The binder covers a patch of loops and helices on an NlpC/P60 domain-containing protein from Pseudoteredinibacter. It is a 63-residue minibinder that lays two helices across this surface. Nothing here is measured in an experiment: the structures and the effects on binding are all computed predictions.

Target sequence: MLLRKQLESISQAYPRHQQWAYLERLAQYNEHNIRPVADPWPEHNYTCLVFALGLTNSRVYQQIVTRNEDVFAGPEFALFLISQGALKSVNKPQCGDLVLYSTSHERHYEICHAGLVEEDGKIISKWGLGGLWQHETFELPANYGKHTSYYAATDPERILNWFLKFARSRGADNARPRFKIEDIREA

Starting binder sequence: SLREEVLEIFEEFIMQLKLLYVNFRNVPGPTPQDIEYFIEQFRSITRQFIEEMESVIREDLQQ

The binder's first helix lies against target R59, Q62 and T66 and the target loop from H44 to T47. Its second helix reaches target Y14, P15 and R16. Each design modifies the incumbent, the best design so far, and is compared with it.

## Design 1: K18E+Y21K

Binder K18 rests on target T66, while binder Y21 has no lasting partner. What does K18E+Y21K do? Predicted affinity decreases, so the starting design stays. E18 still meets target T66 and K21 finds nothing to hold. The altered charges may matter, but the contacts do not explain the loss.

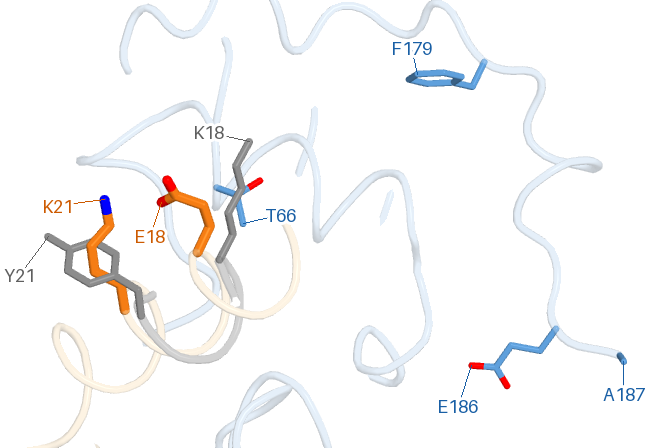
K18E+Y21K near target T66, with old side chains in gray, new ones in orange and target residues in blue. The close-ups each come from a single predicted structure, whose polar contacts are dashed; the text follows the consensus of the predictions, so the two can differ.

## Design 2: M15L+D34N

Binder M15 lies against target R59, Q62 and Q63, and binder D34 forms a salt bridge with target R16. How does M15L+D34N fare? It is predicted to bind more tightly and becomes the incumbent. L15 touches target R59, Q62 and T66, while N34 trades the salt bridge for contact with target Y14. Leucine, less flexible than methionine, may settle more readily on the target helix, though either change could be responsible.

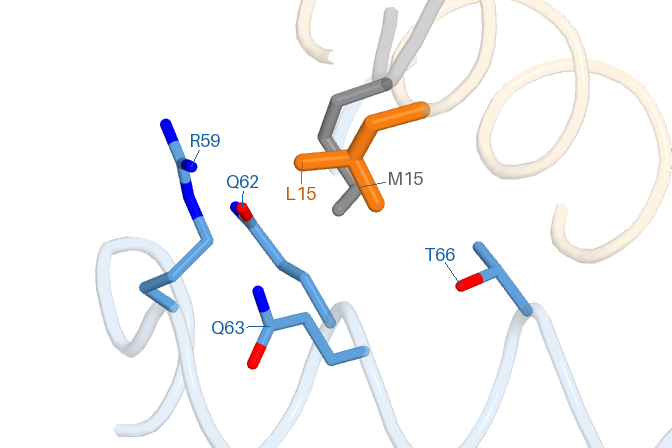
M15L beside target R59, Q62, Q63 and T66.

## Design 3: V22F+T31Y+N34Y

Binder V22 sits on target V65 and F72, binder T31 grazes target Q12, and binder N34 meets target Y14. What comes of adding aromatic rings with V22F+T31Y+N34Y? The calculation strongly disfavors it. The binder shifts, F22 keeps only target V65, Y31 has no regular partner, and Y34 stays on target Y14. Phenylalanine may be too bulky for the valine's place, but it is not tested alone.

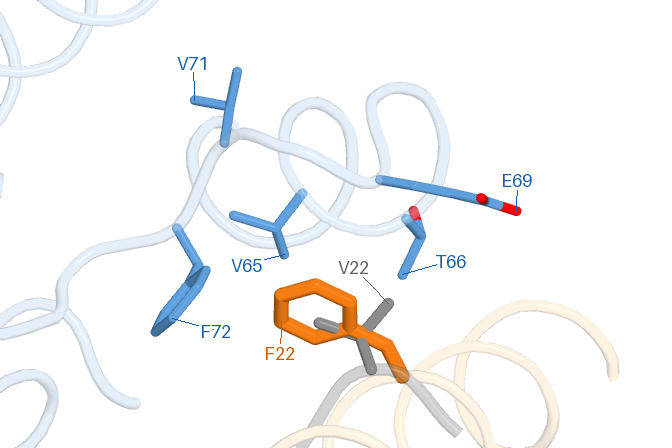
V22F among target V65, T66 and F72.

## Design 4: L19V

Binder L19 leans on target Q62 and T66. What happens when L19V shortens it? The design is predicted to bind more weakly. V19 touches target N45 and Q62 but no longer T66, which suggests that leucine's extra reach is useful here. Valine is also less suited to a helix.

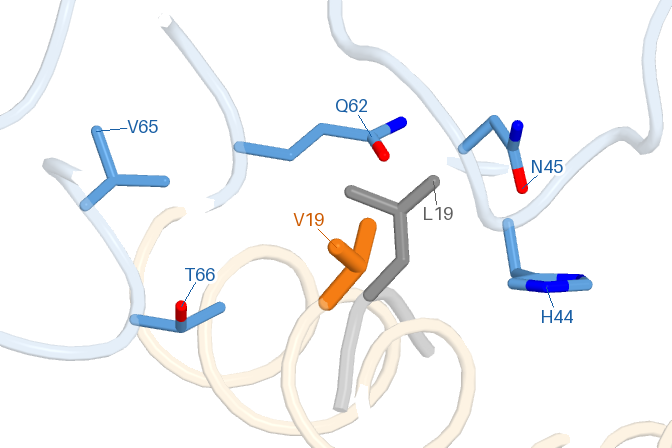
L19V with target N45, Q62 and T66.

## Design 5: L19Q+F24Y+Y37F

Binder L19 contacts target Q62 and T66, and binder F24 contacts target L129. Binder Y37 lies on target Y14, P15 and L129, hydrogen bonding to the L129 backbone. Which way does L19Q+F24Y+Y37F go? Predicted affinity falls. Q19 bonds to the target N45 backbone but leaves T66, Y24 keeps the same partner, and F37 retains the packing without the hydrogen bond. That missing bond or the cost of burying a polar Q19 could account for the decline.

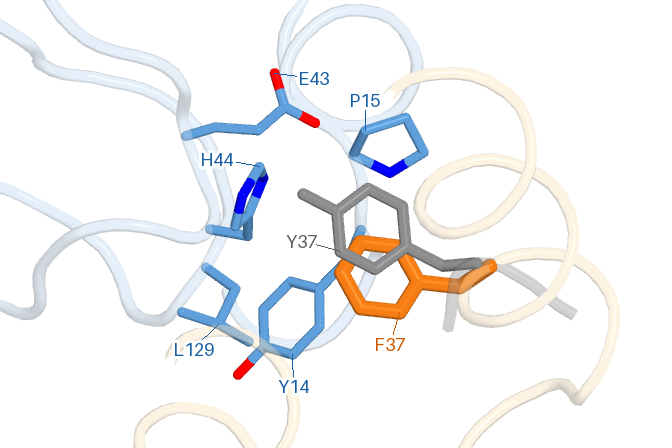
Y37F near target Y14, P15 and L129.

## Design 6: Q16N+L19V+V27K

Binder Q16 hydrogen bonds to target H44, binder L19 meets target Q62 and T66, and binder V27 covers target G128 and L129. What follows from Q16N+L19V+V27K? It is heavily disfavored by the calculation. The binder cannot be placed reliably, so there are no new contacts to read. L19V is already unfavorable alone, and a charged lysine at a nonpolar spot may add to the cost.

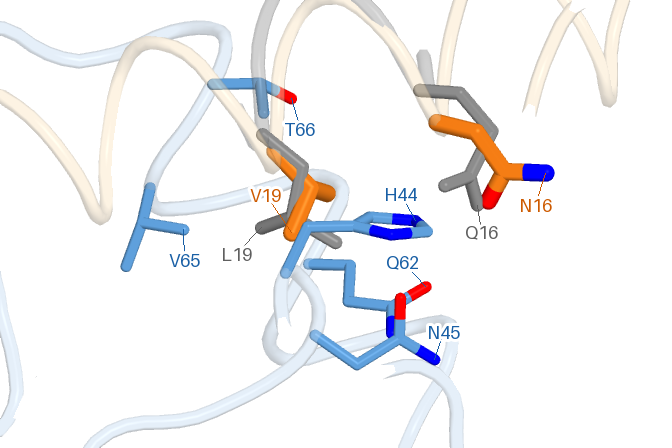
Q16N+L19V with target H44, N45, Q62 and T66.

## Design 7: Y21M

Binder Y21 only brushes target E69. Does Y21M make a difference? Predicted affinity is essentially unchanged, and the incumbent stays. M21 has no persistent contact. Although some contacts rearrange along the binder's second helix, position 21 itself appears to contribute little.

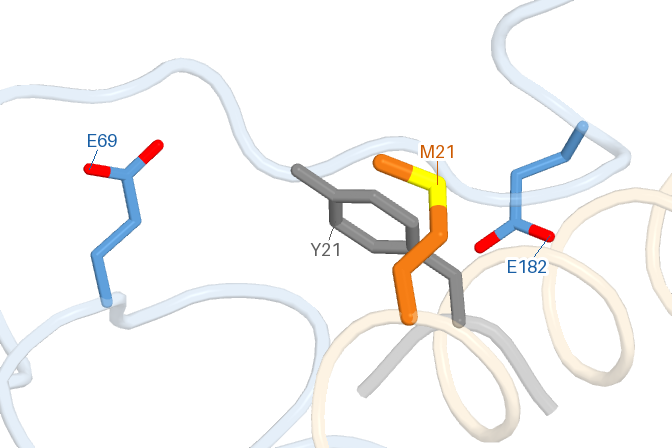
Y21M with target E69 and E182.

## Design 8: L15G+L20Y+I45V

Binder L15 rests on target R59, Q62 and T66, while binder L20 and I45 both touch target H44. How does L15G+L20Y+I45V compare? Weaker binding is predicted. G15 scarcely reaches target T66 and V45 loses contact, although Y20 meets target H44 and L129. Glycine removes a packing side chain and tends to loosen helices, making it a plausible cause among the three.

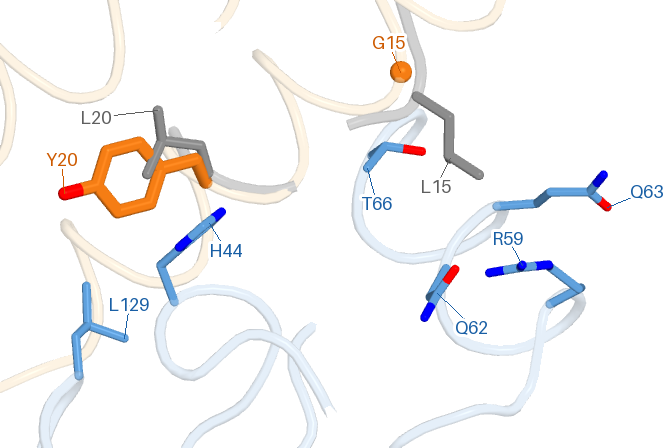
L15G+L20Y with target H44, R59, Q62, T66 and L129.

## Design 9: K18Q+R25N

Binder K18 touches target T66, and binder R25 forms a salt bridge with target E69. What if K18Q+R25N removes both charges? The calculation has no clear preference, so the incumbent remains. Q18 keeps target T66, while N25 loses touch with the target. The salt bridge seems to be worth little, as is common for charge pairs exposed to water.

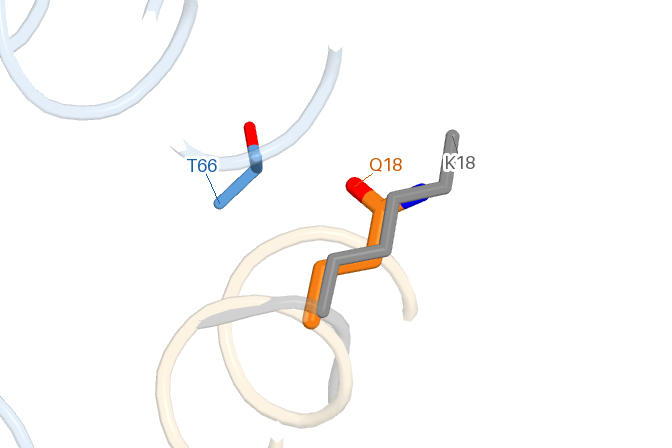
K18Q beside target T66.

## Design 10: Y21F+V27I

Binder Y21 skims target E69, and binder V27 lies over target G128 and L129. What is the effect of Y21F+V27I? Predicted binding stays about level, and neither change is kept. F21 has no stable partner, I27 adds target Y14, and the salt bridge from binder R25 disappears. Position 27 apparently has room for a slightly larger nonpolar group without benefiting from it.

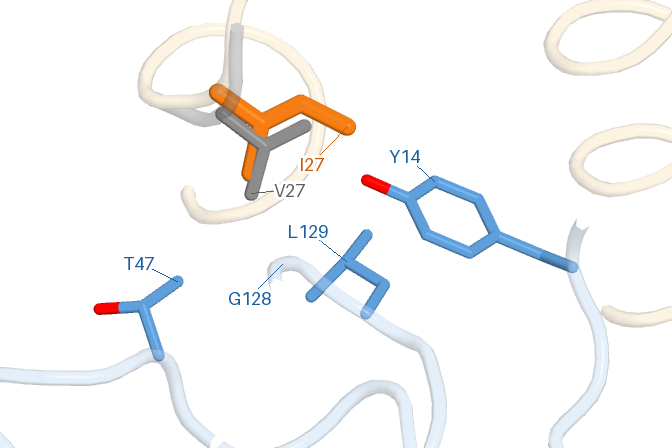
V27I near target Y14, G128 and L129.

## Design 11: L15D+N23H

Binder L15 lies along target R59, Q62 and T66. Binder N23 hydrogen bonds to the backbone of target H44 and N45 and touches T47. Where does L15D+N23H lead? Predicted affinity drops sharply. The binder moves, and D15 is left just grazing target T66, whereas H23 keeps the backbone bonds and adds contacts including target Y46 and F72. Lost packing at position 15 is a likely cause, echoing L15G, though histidine's bulk may contribute.

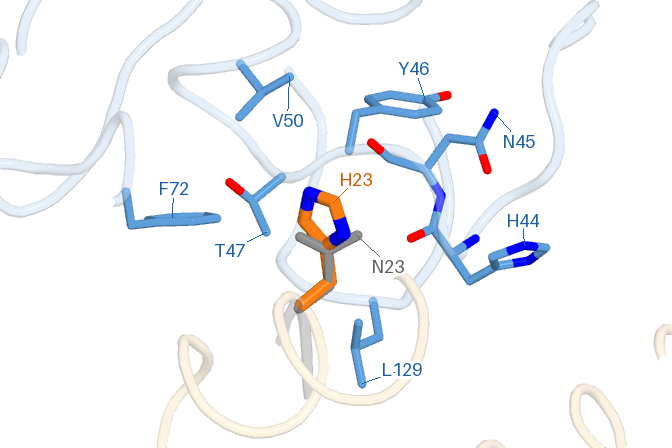
N23H among target H44, N45, Y46, T47 and F72.

## Design 12: N26H+P28G+Q41I

Binder N26 meets target F72, while binder P28 and Q41 lightly touch target Y14 and H44, respectively. What does N26H+P28G+Q41I bring? It is favored by the calculation, and all three changes join the incumbent. H26 stays on target F72, G28 makes no lasting contact, and I41 settles against target H44, which binder Q16 and L20 release. Nonpolar packing from I41 or ring contact from H26 may help, but their shares cannot be separated.

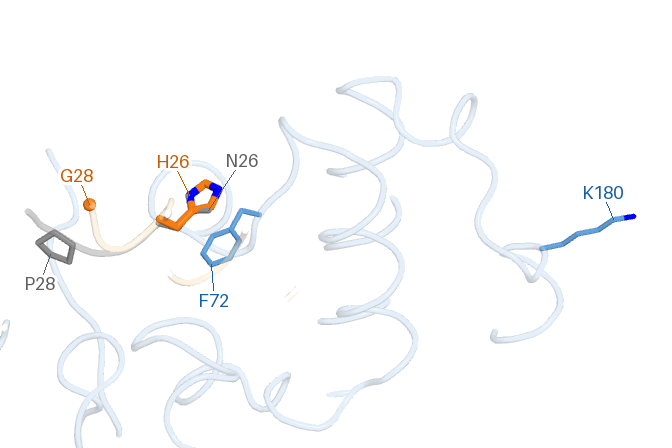
N26H+P28G with target F72 and K180.

## Design 13: Y37N

Binder Y37 now lies against target Y14, P15 and E43, with a hydrogen bond to E43. What happens when Y37N replaces the ring with a small amide? Predicted affinity increases, making this the incumbent. N37 touches target P15 and L129 and bonds to the backbone of target R16. The binder shifts, and its Q16 gains hydrogen bonds to target N45. A shorter side chain that can still hydrogen bond, as phenylalanine cannot, may let both helices seat better.

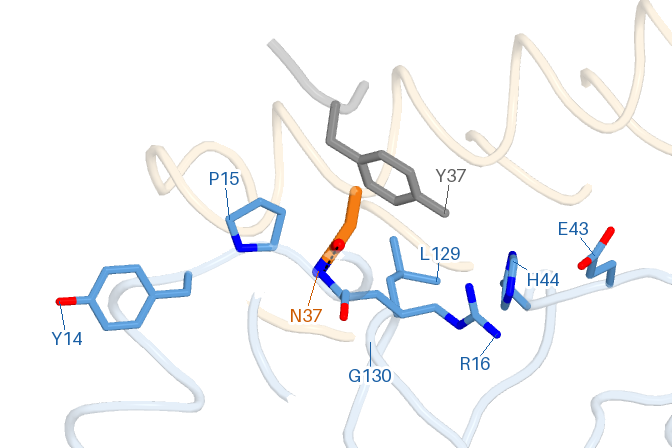
Y37N among target Y14, P15, R16, E43 and L129.

## Design 14: L20Y+E40W+I41N

Binder L20 touches target N45, binder E40 hydrogen bonds to target H17, and binder I41 nestles against target H44, N45 and L129. How does L20Y+E40W+I41N turn out? It is predicted to bind much more weakly. Y20 contacts target N45 and L129, and W40 still bonds to target H17, but N41 has no steady partner. Losing isoleucine's nonpolar packing is the most visible explanation, though the two larger rings may also interfere.

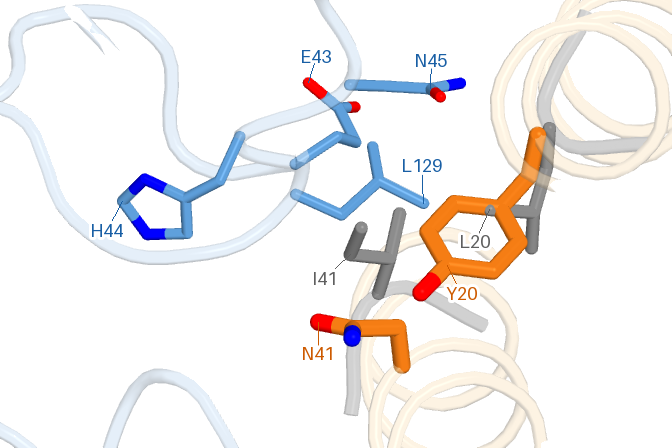
L20Y+I41N near target H44, N45 and L129.

## Design 15: L19I+N23Q+E36L

Binder L19 contacts target N45, Q62 and T66. Binder N23 bonds to both backbone and side chain of target N45, and binder E36 rests on target P15. What does the calculation make of L19I+N23Q+E36L? It disfavors the design by a wide margin. I19 loses target N45, Q23 touches target Y46, T47 and F72 without the hydrogen bonds, and L36 stays on target P15. Glutamine's extra carbon may carry the amide out of bonding position, although the other changes could share the cost.

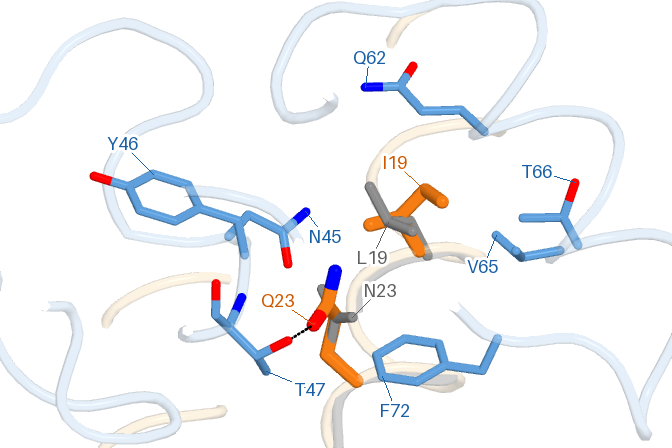
L19I+N23Q with target N45, Y46, T47, Q62 and T66.

## Design 16: L20A+H26Y+E36L

Binder L20, H26 and E36 touch target N45, F72 and P15, respectively. What results from L20A+H26Y+E36L? Predicted affinity decreases greatly. The binder repositions: A20 meets target H44, Y26 spreads over target T47, F72, G74 and P75, and L36 loses contact. Binder Q16 also gives up target P42 and a hydrogen bond to target N45. Tyrosine's broader contact may come at the expense of the overall fit, but no single change can be blamed.

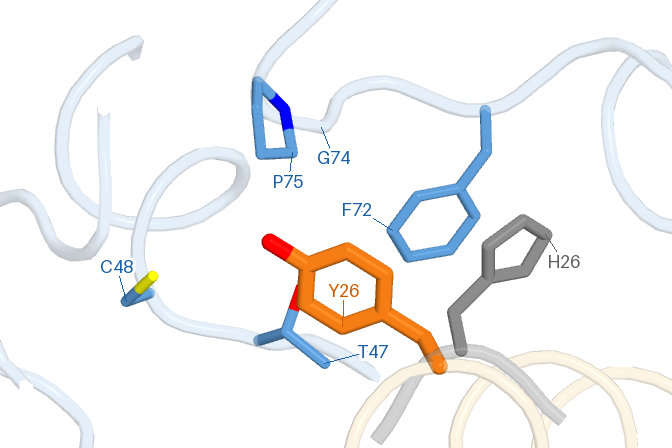
H26Y near target T47, F72, G74 and P75.

## What this target wants

Design 13 is the best overall. It carries M15L+N26H+P28G+D34N+Y37N+Q41I and is predicted to bind far more tightly than the start.

Final binder sequence: SLREEVLEIFEEFILQLKLLYVNFRHVGGPTPQNIENFIEIFRSITRQFIEEMESVIREDLQQ

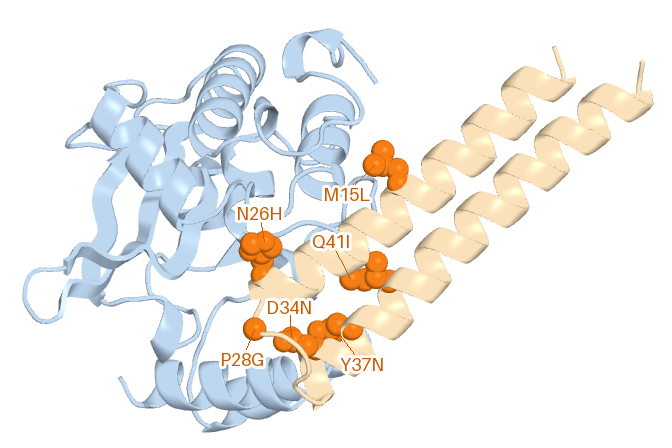
The final complex, with the target in pale blue, the binder in pale orange and side chains that differ from the start as orange spheres.

On the binder's first helix, the predictions favor medium-sized nonpolar side chains: L15, L19 and V22 along the target helix from R59 to T66, and valine or isoleucine at 27, which joins F24 over target L129. Amides at binder 16 and 23 supply hydrogen bonds to target N45, and binder H26 lies on target F72.

On the second helix, they favor a small polar N37 that reaches the target R16 backbone, the only gain traced to a single change. Nonpolar I41 against target H44, N45 and L129 also appears valuable. Binder positions 21 and 25 seem to matter little.

The calculations argue against shortening binder L19 to valine. With less certainty, because these changes come in groups, they also disfavor glycine or aspartate at binder 15, tyrosine or alanine at 20, a bulky ring at 22, a longer amide at 23, lysine at 27 and asparagine at 41.